Interviewer: The target is the CRISPR-associated endoribonuclease Cas2 from Bacillota: MEREDYFFEVDENKSIRKVFVLIIYDIVDNRKRQRFAKWLSGYGVRVQKSAFEAHLRKNKFDKLVKGIPKRIGTQDSVRIYKINGKGQIISWGKDDSEDSEDIIVI

The starting nanobody, numbered sequentially, is: EVQLVESGGGLVQPGGSLRLSCAASGVISGLNAMGWFRQAPGKGREFVATHLSGTLFSRTNYADSVKGRFTISRDNAGNSVYLQMNSLRAEDTAVYYCLFHNLLLSASRGQARYWGQGTQVTVSS

Co-folded model of the target and the binder:
């Protein structure tokens, strides 16, 4: 029944558990920035210029994280805030060294 | 620029209660978090509680050590955050700092994080 489904769902429910993420980016090239935003539309919705929010299961979150480095250059930056988990800031690009503060925001 | 002013700290006996307030001045809009960190003597700052505010959502988070005893809240305008601290223990003794974090700013685009001056909470017999 549902209790037995809960026990078998523990591993499967972990895979369906969603995390809230905010993706904030600064991509210098206009065409690359537009292409990046279009790609992000498959994950979430725009909340501001150069910012998206998404509610993702783990597998889709992992795809997002793996997809970012190959879509940006050395002058670009991307930051993800992961709200419901440890490791709440993931950064790429020019500004990643500026996130060394040990502060839990969310 | 945001300025933060904490108040409400003091001396209280174990089991007692305090309510901390933090008022933010300046422009508060968009995706941001306000919350509380604390620092006991000789230790680093530790997370206590946050209130994340977005366009169509809000979320609160708590450190495990304070869950069920502390409650964070935020006024409707979003300019003030409060920490109701109940069932206080000696280990809650610390300077409590208010934090504001504009999550839409990177460090290269301006100051994204602001700290208050701190307010002392002392739990002692």

Designer: All structures and binding effects here come from computation, not measurement.

Interviewer: The first trial takes the binder's leucine 104 to arginine and leucine 105 to lysine, both in CDR3.

Designer: Predicted binding is reduced. Neither this variant nor the start docks reliably, so contacts cannot explain why.

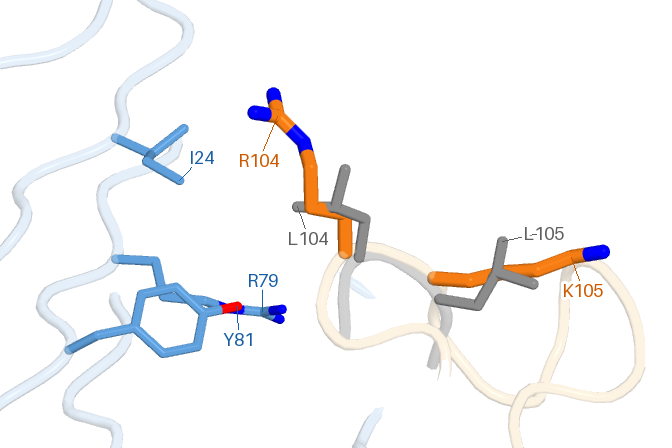
Arg104 and Lys105 near target Ile24, Arg79 and Tyr81, with the old binder overlaid: old side chains gray, new ones orange, target blue. Only one of the repeated predictions is pictured each time, with dashes for its possible hydrogen bonds; the text follows the consensus of the predictions, so the two can differ.

Interviewer: What about leucine 31 to phenylalanine in CDR1, with leucine 103 to valine in CDR3?

Designer: That is inferior to the start by the score, and the binder's placement remains uncertain.

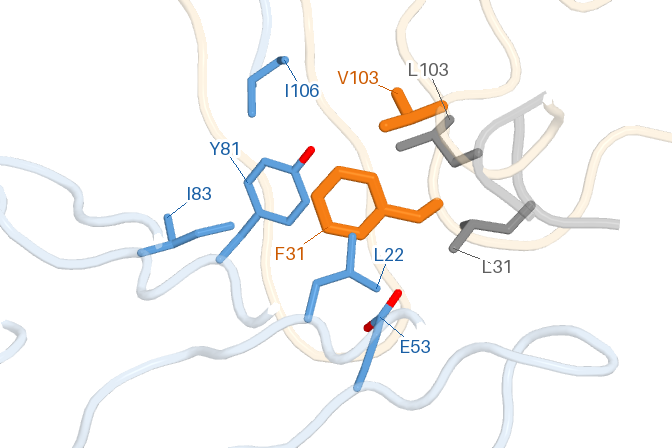
Phe31 and Val103 near target Leu22, Tyr81 and Ile106.

Interviewer: And leucine 105 to lysine with alanine 107 to valine, in CDR3?

Designer: Predicted binding is essentially unchanged. There is still no dependable pose, and the start remains the running best.

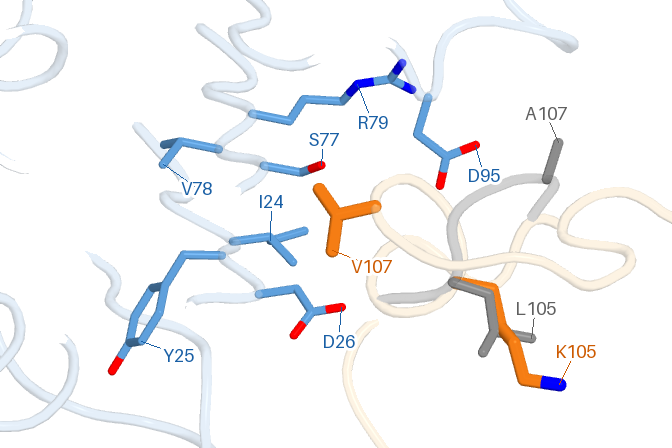
Lys105 and Val107 near target Ile24, Arg79 and Asp95, old binder overlaid.

Interviewer: Next come glycine 54 to leucine in CDR2, asparagine 102 to aspartate in CDR3, and leucine 104 to arginine.

Designer: Predicted binding is far stronger, making this the running best. A defined pose emerges, with Leu54 against target Leu22 and Glu53, plausibly supplying a hydrophobic anchor that glycine lacks. Arg104 grazes target Ile24 and Asp102 has no lasting contact, though the replacements' contributions cannot be separated here.

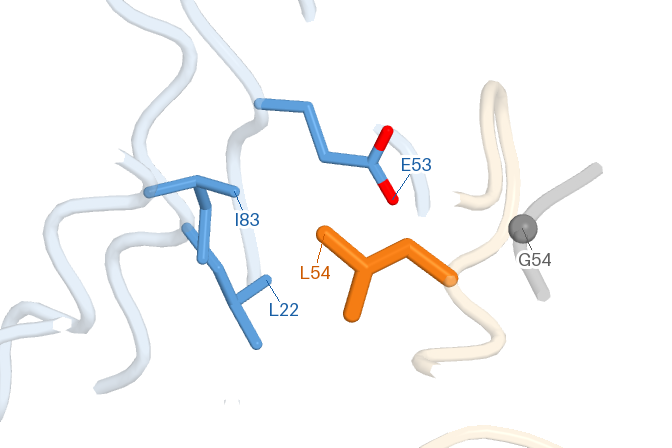
Leu54 replacing glycine near target Leu22, Glu53 and Ile83.

Interviewer: What of histidine 101 to aspartate and arginine 109 to serine, both in CDR3?

Designer: The pair is less likely to bind, by the model. Arg109's salt bridges to target Asp26 and Asp95 vanish, and Asp101 exchanges histidine's light contacts, including target Tyr81, for a brush with Ile104. The pose also moves, obscuring the cause.

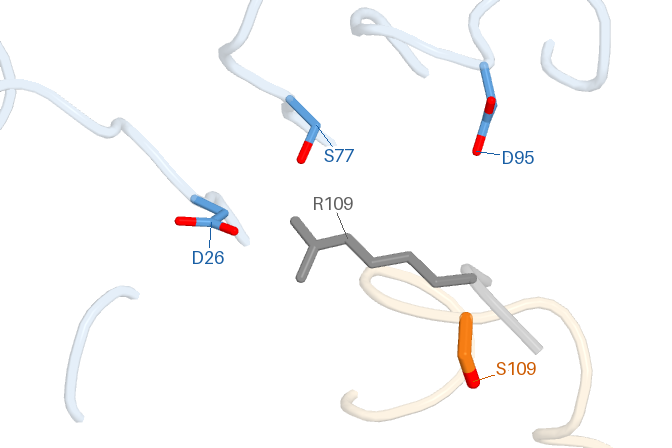
Ser109 replacing arginine near target Asp26, Ser77 and Asp95.

Interviewer: Now leucine 99 to methionine, at the base of CDR3, and leucine 105 to lysine.

Designer: Predicted binding is improved, and both carry forward. Lys105 gives up leucine's packing around target Ile24 but hydrogen-bonds through its backbone to Arg79, while Met99 sits more loosely against target Val105. Binder Arg104 and Arg59 gain hydrogen bonds to target Gln48 and the Lys86 backbone, respectively, so a resettled interface may be responsible.

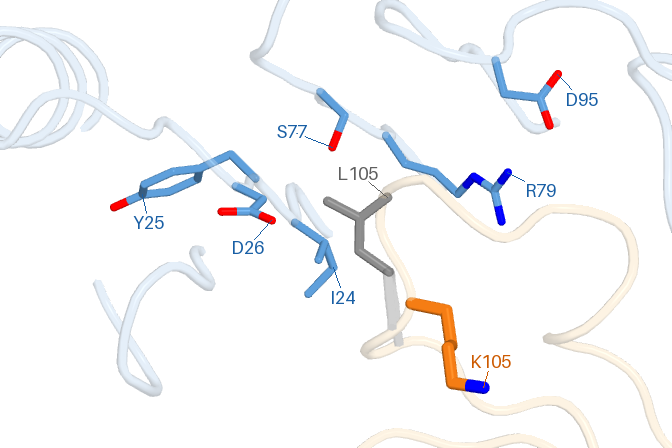
Lys105 replacing leucine near target Ile24, Asp26 and Arg79.

Interviewer: How does leucine 54 to valine fare alone?

Designer: Predicted binding is much weaker. Valine keeps target Glu53 but loses Leu22, and neighbouring binder Thr55 loses a hydrogen bond to Glu53. The shorter side chain probably cannot reach the hydrophobic patch.

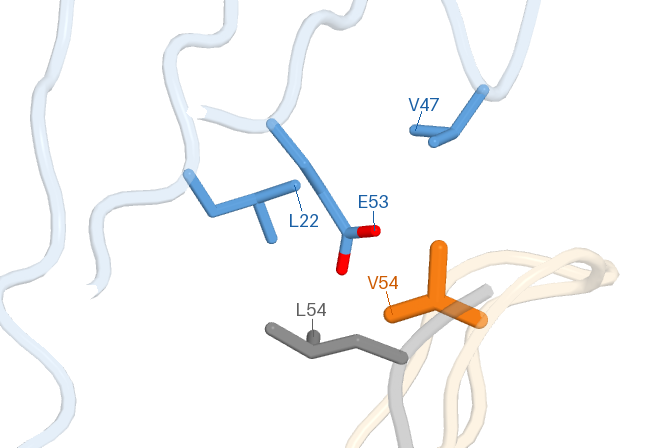
Val54 replacing leucine near target Leu22, Val47 and Glu53.

Interviewer: Consider leucine 31 to glycine, histidine 101 to phenylalanine and arginine 104 to leucine.

Designer: By the score, these are inferior. Gly31 loses target Gln48, and Phe101 rests on target Tyr81 without histidine's hydrogen bond. Leu104 meets target Ile24 but forfeits arginine's bonds to Gln48 and the Lys49 backbone. Added hydrophobic contact apparently fails to repay these losses.

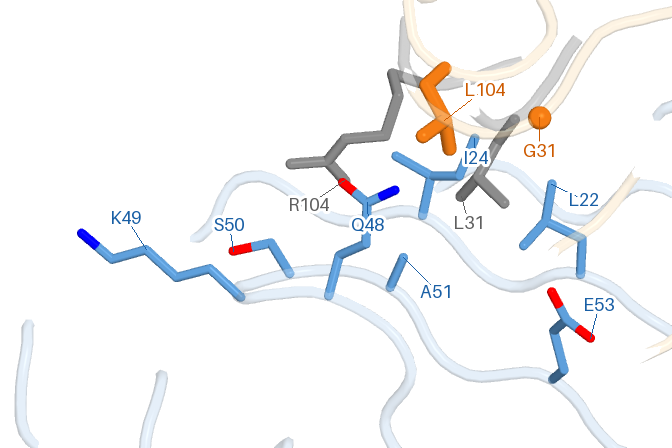
Gly31 and Leu104 near target Ile24, Gln48 and Lys49.

Interviewer: And histidine 101 to isoleucine by itself?

Designer: Predicted binding is greatly reduced. Histidine both lies against target Tyr81 and hydrogen-bonds to it, whereas isoleucine only skims target Ile104 and Ile106. A polar ring seems to suit this spot.

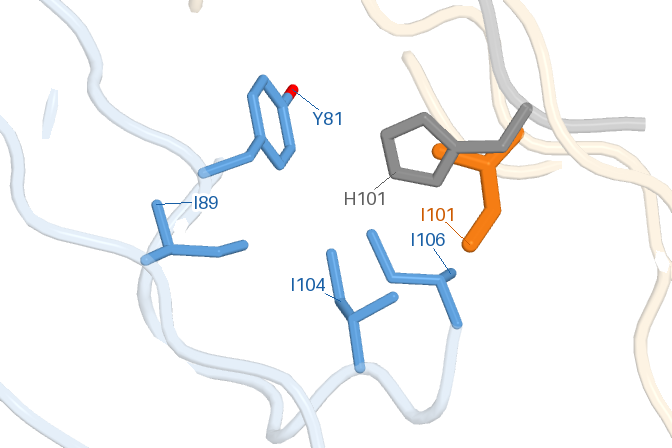
Ile101 replacing histidine near target Tyr81, Ile104 and Ile106.

Interviewer: Then leucine 52 to tyrosine in CDR2, with alanine 107 to leucine?

Designer: The model finds this less likely to bind. Tyr52 retains target Ile83 and Ile106, adding a bond to the latter's backbone, and Leu107 settles against target Arg79 and Ile89. But the pose shifts, perhaps to accommodate the bulk, and binder Leu54 leaves target Leu22.

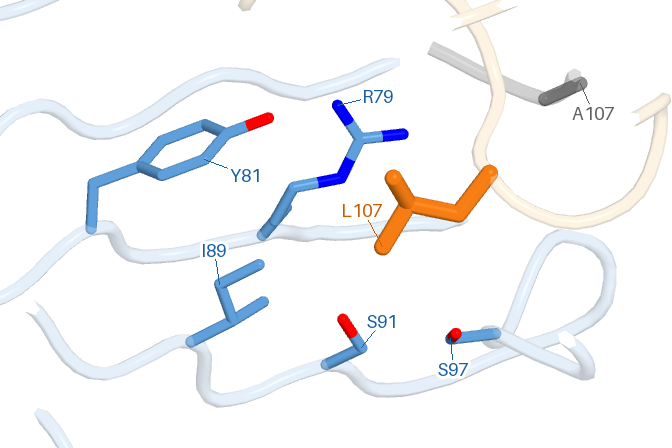
Leu107 replacing alanine near target Arg79 and Ile89, old binder overlaid.

Interviewer: What does arginine 113 to serine do in CDR3?

Designer: It is far inferior by the score. Arginine's hydrogen bond to the backbone of target Val105 goes, and binder Ala33 and Thr50 lose target Ile106. The long side chain may help hold the target's C-terminal tail in place.

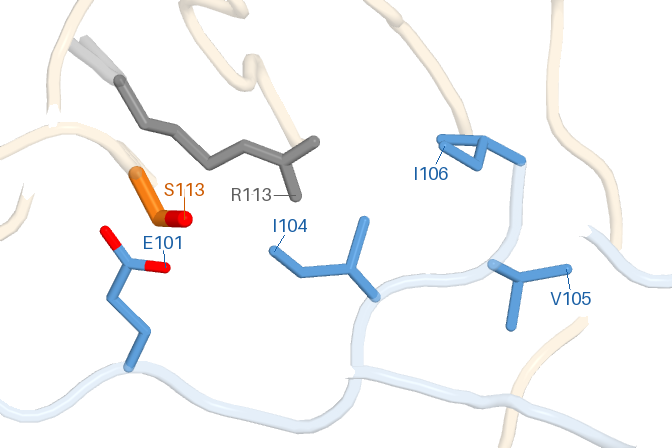
Ser113 replacing arginine near target Ile104, Val105 and Ile106.

Interviewer: Take phenylalanine 57 to tyrosine in CDR2, with arginine 109 to serine.

Designer: Predicted binding is stronger, giving a new running best. Tyr57 keeps an aromatic ring against target Phe20 and Ile83, while Ser109 drops the salt bridge to target Asp95. That bridge looks dispensable, but the contacts don't explain the gain.

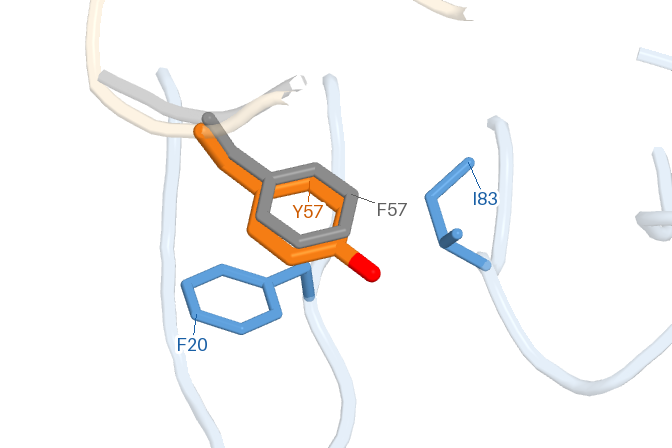
Tyr57 replacing phenylalanine beside target Phe20 and Ile83.

Interviewer: How about leucine 54 to tyrosine and arginine 113 to phenylalanine?

Designer: These are much less likely to bind, by the model. With Leu54's fit against target Leu22 and Arg113's bond to the tail both disturbed, no reliable pose survives. Either ring could be responsible.

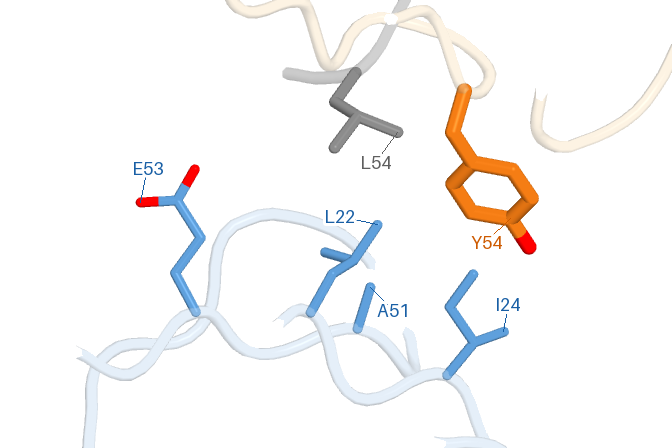
Tyr54 replacing leucine near target Leu22, Ile24 and Glu53.

Interviewer: Next are leucine 56 to glutamine and arginine 59 to phenylalanine in CDR2, plus serine 108 to tyrosine in CDR3.

Designer: Predicted binding is sharply reduced. Gln56 loses target Val47 and the backbone bond to Glu53. Phe59 contacts target Phe20 and Ile83 but cannot reproduce arginine's bonds to the Gly85, Lys86 and Ile106 backbones. Tyr108's new contact with target Ser97 evidently doesn't compensate.

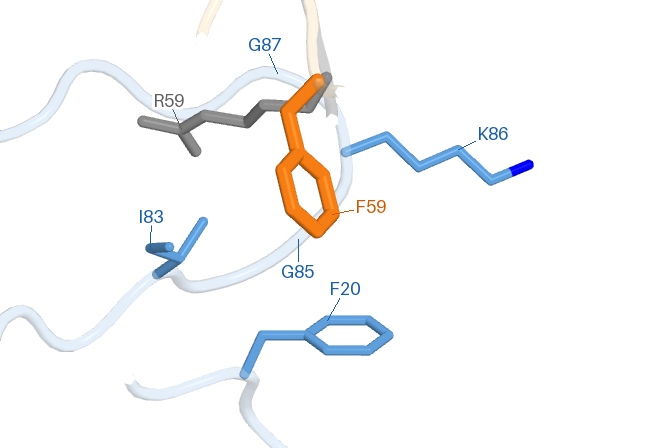
Phe59 replacing arginine near target Phe20, Ile83 and Gly85, old binder overlaid.

Interviewer: And leucine 103 to tryptophan?

Designer: Predicted binding is far weaker, and the pose becomes uncertain. Leucine nestles among target Leu22, Tyr81 and Ile106, with backbone bonds to Arg79 and Tyr81. Tryptophan is probably too large for that space.

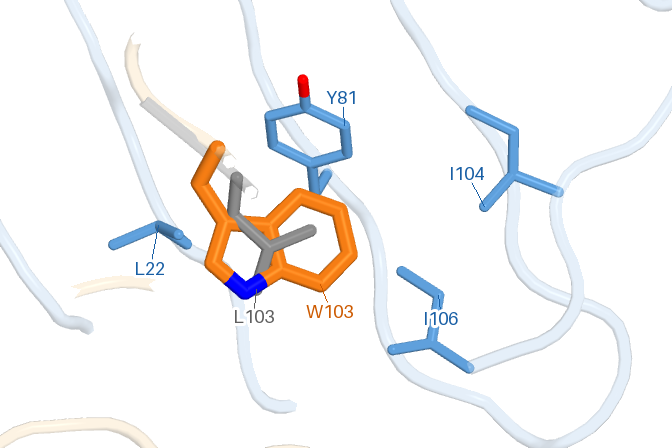
Trp103 replacing leucine near target Leu22, Tyr81 and Ile106.

Interviewer: What about threonine 55 to phenylalanine in CDR2, with serine 106 to methionine and arginine 113 to serine in CDR3?

Designer: The combination is greatly inferior by the score. Met106 gains packing around target Ile24 and Val78, but Phe55 sacrifices threonine's side-chain bond to target Glu53. Ser113 again loses the tail's backbone, and that replacement alone was already costly.

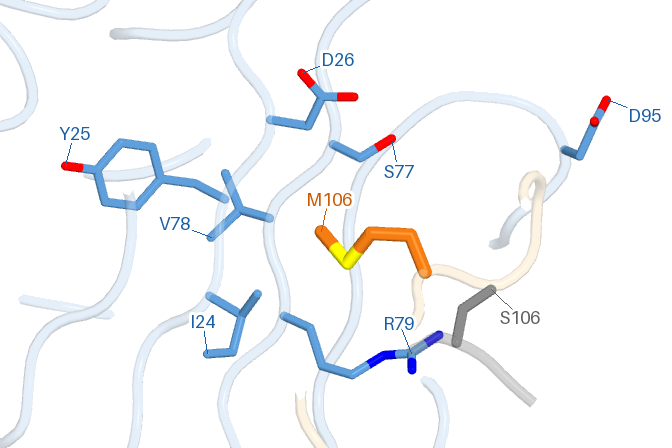
Met106 replacing serine near target Ile24, Val78 and Arg79.

Interviewer: Now glycine 30 to leucine and leucine 31 to methionine in CDR1, with tyrosine 57 to aspartate.

Designer: Binding is far less likely, by the model, and docking turns unreliable. Aspartate puts a charge where a ring met target Phe20 and Ile83, a plausible cause. The CDR1 replacements might also disrupt contacts with target Leu22 and Gln48.

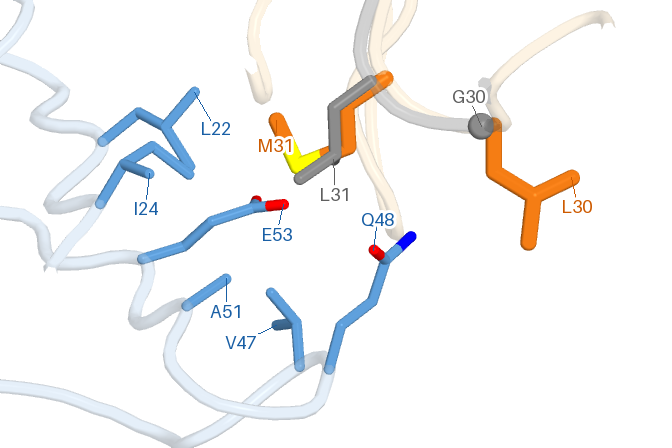
Leu30 and Met31 near target Leu22 and Gln48, overlaid on the earlier pose.

Interviewer: What happens with methionine 99 to leucine, restoring the original residue?

Designer: It is superior by the score and becomes the running best. Leu99 loses methionine's faint contact with target Val105, so the benefit is probably indirect. Binder Phe37 now meets target Ile103, and Ala107's backbone bonds to target Glu98, although Arg113's bond to the tail disappears. This suggests lysine drove the earlier gain it shared with methionine.

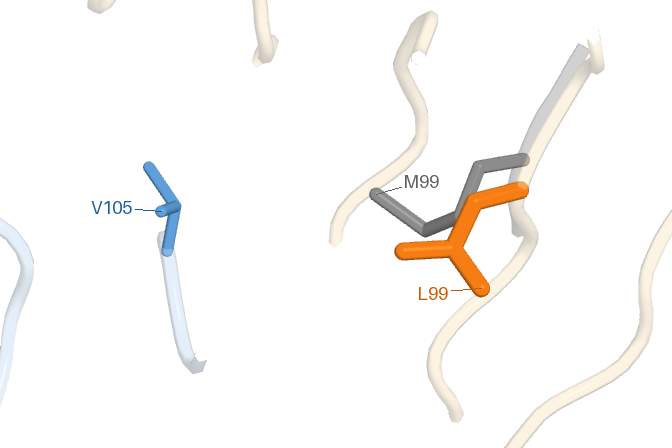
Leu99 replacing methionine near target Val105.

Interviewer: And leucine 56 to tyrosine with arginine 113 to lysine?

Designer: Predicted binding is much reduced. Tyr56 loses target Val47 and Glu53, and binder Arg59 lets go of target Ile83, Gly85 and Ile106. Lys113 merely swaps light contacts along the tail, so CDR2 disruption seems likelier, though neither replacement is isolated.

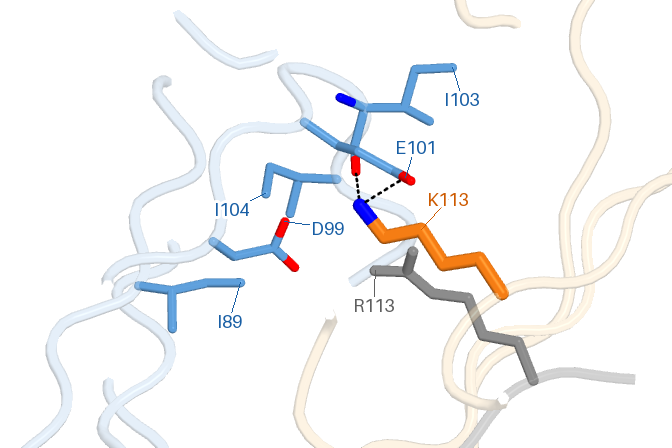
Lys113 replacing arginine near target Ile89, Ile103 and Ile104.

Interviewer: Which design is best overall?

Designer: The one with Leu99 restored, whose predicted binding is far stronger than the start's. It carries the replacements Leu54, Tyr57, Asp102, Arg104, Lys105 and Ser109: EVQLVESGGGLVQPGGSLRLSCAASGVISGLNAMGWFRQAPGKGREFVATHLSLTLYSRTNYADSVKGRFTISRDNAGNSVYLQMNSLRAEDTAVYYCLFHDLRKSASSGQARYWGQGTQVTVSS

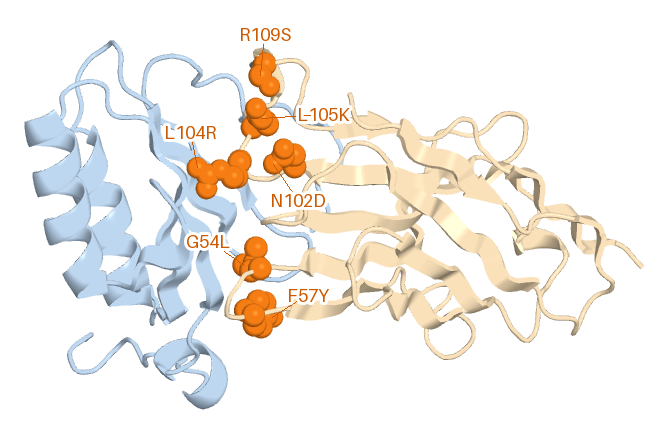
The final complex, target pale blue and binder pale orange, with changed side chains as orange spheres.

Interviewer: What does this target want from a binder?

Designer: The predictions favor closely fitted hydrophobic side chains across its strands: binder Leu54 and Leu103 on target Leu22, Leu56 on target Val47, and an aromatic ring at 57 on target Phe20 and Ile83. Binder Phe37, Phe47, Thr50 and Leu52 cradle the target's hydrophobic tail.

They also favor hydrogen bonding around that core, from binder Thr55 to target Glu53, Arg59 to the target's Gly85 and Ile106 backbones, Arg104 to target Gln48 and Lys49, and CDR3's backbone to target Arg79 and Tyr81. His101 and Arg113 appear worth keeping, even without firm contacts in the final model.

They disfavor shortening binder Leu54 or Arg113, enlarging Leu103, and trading these hydrogen bonds for extra hydrophobic bulk.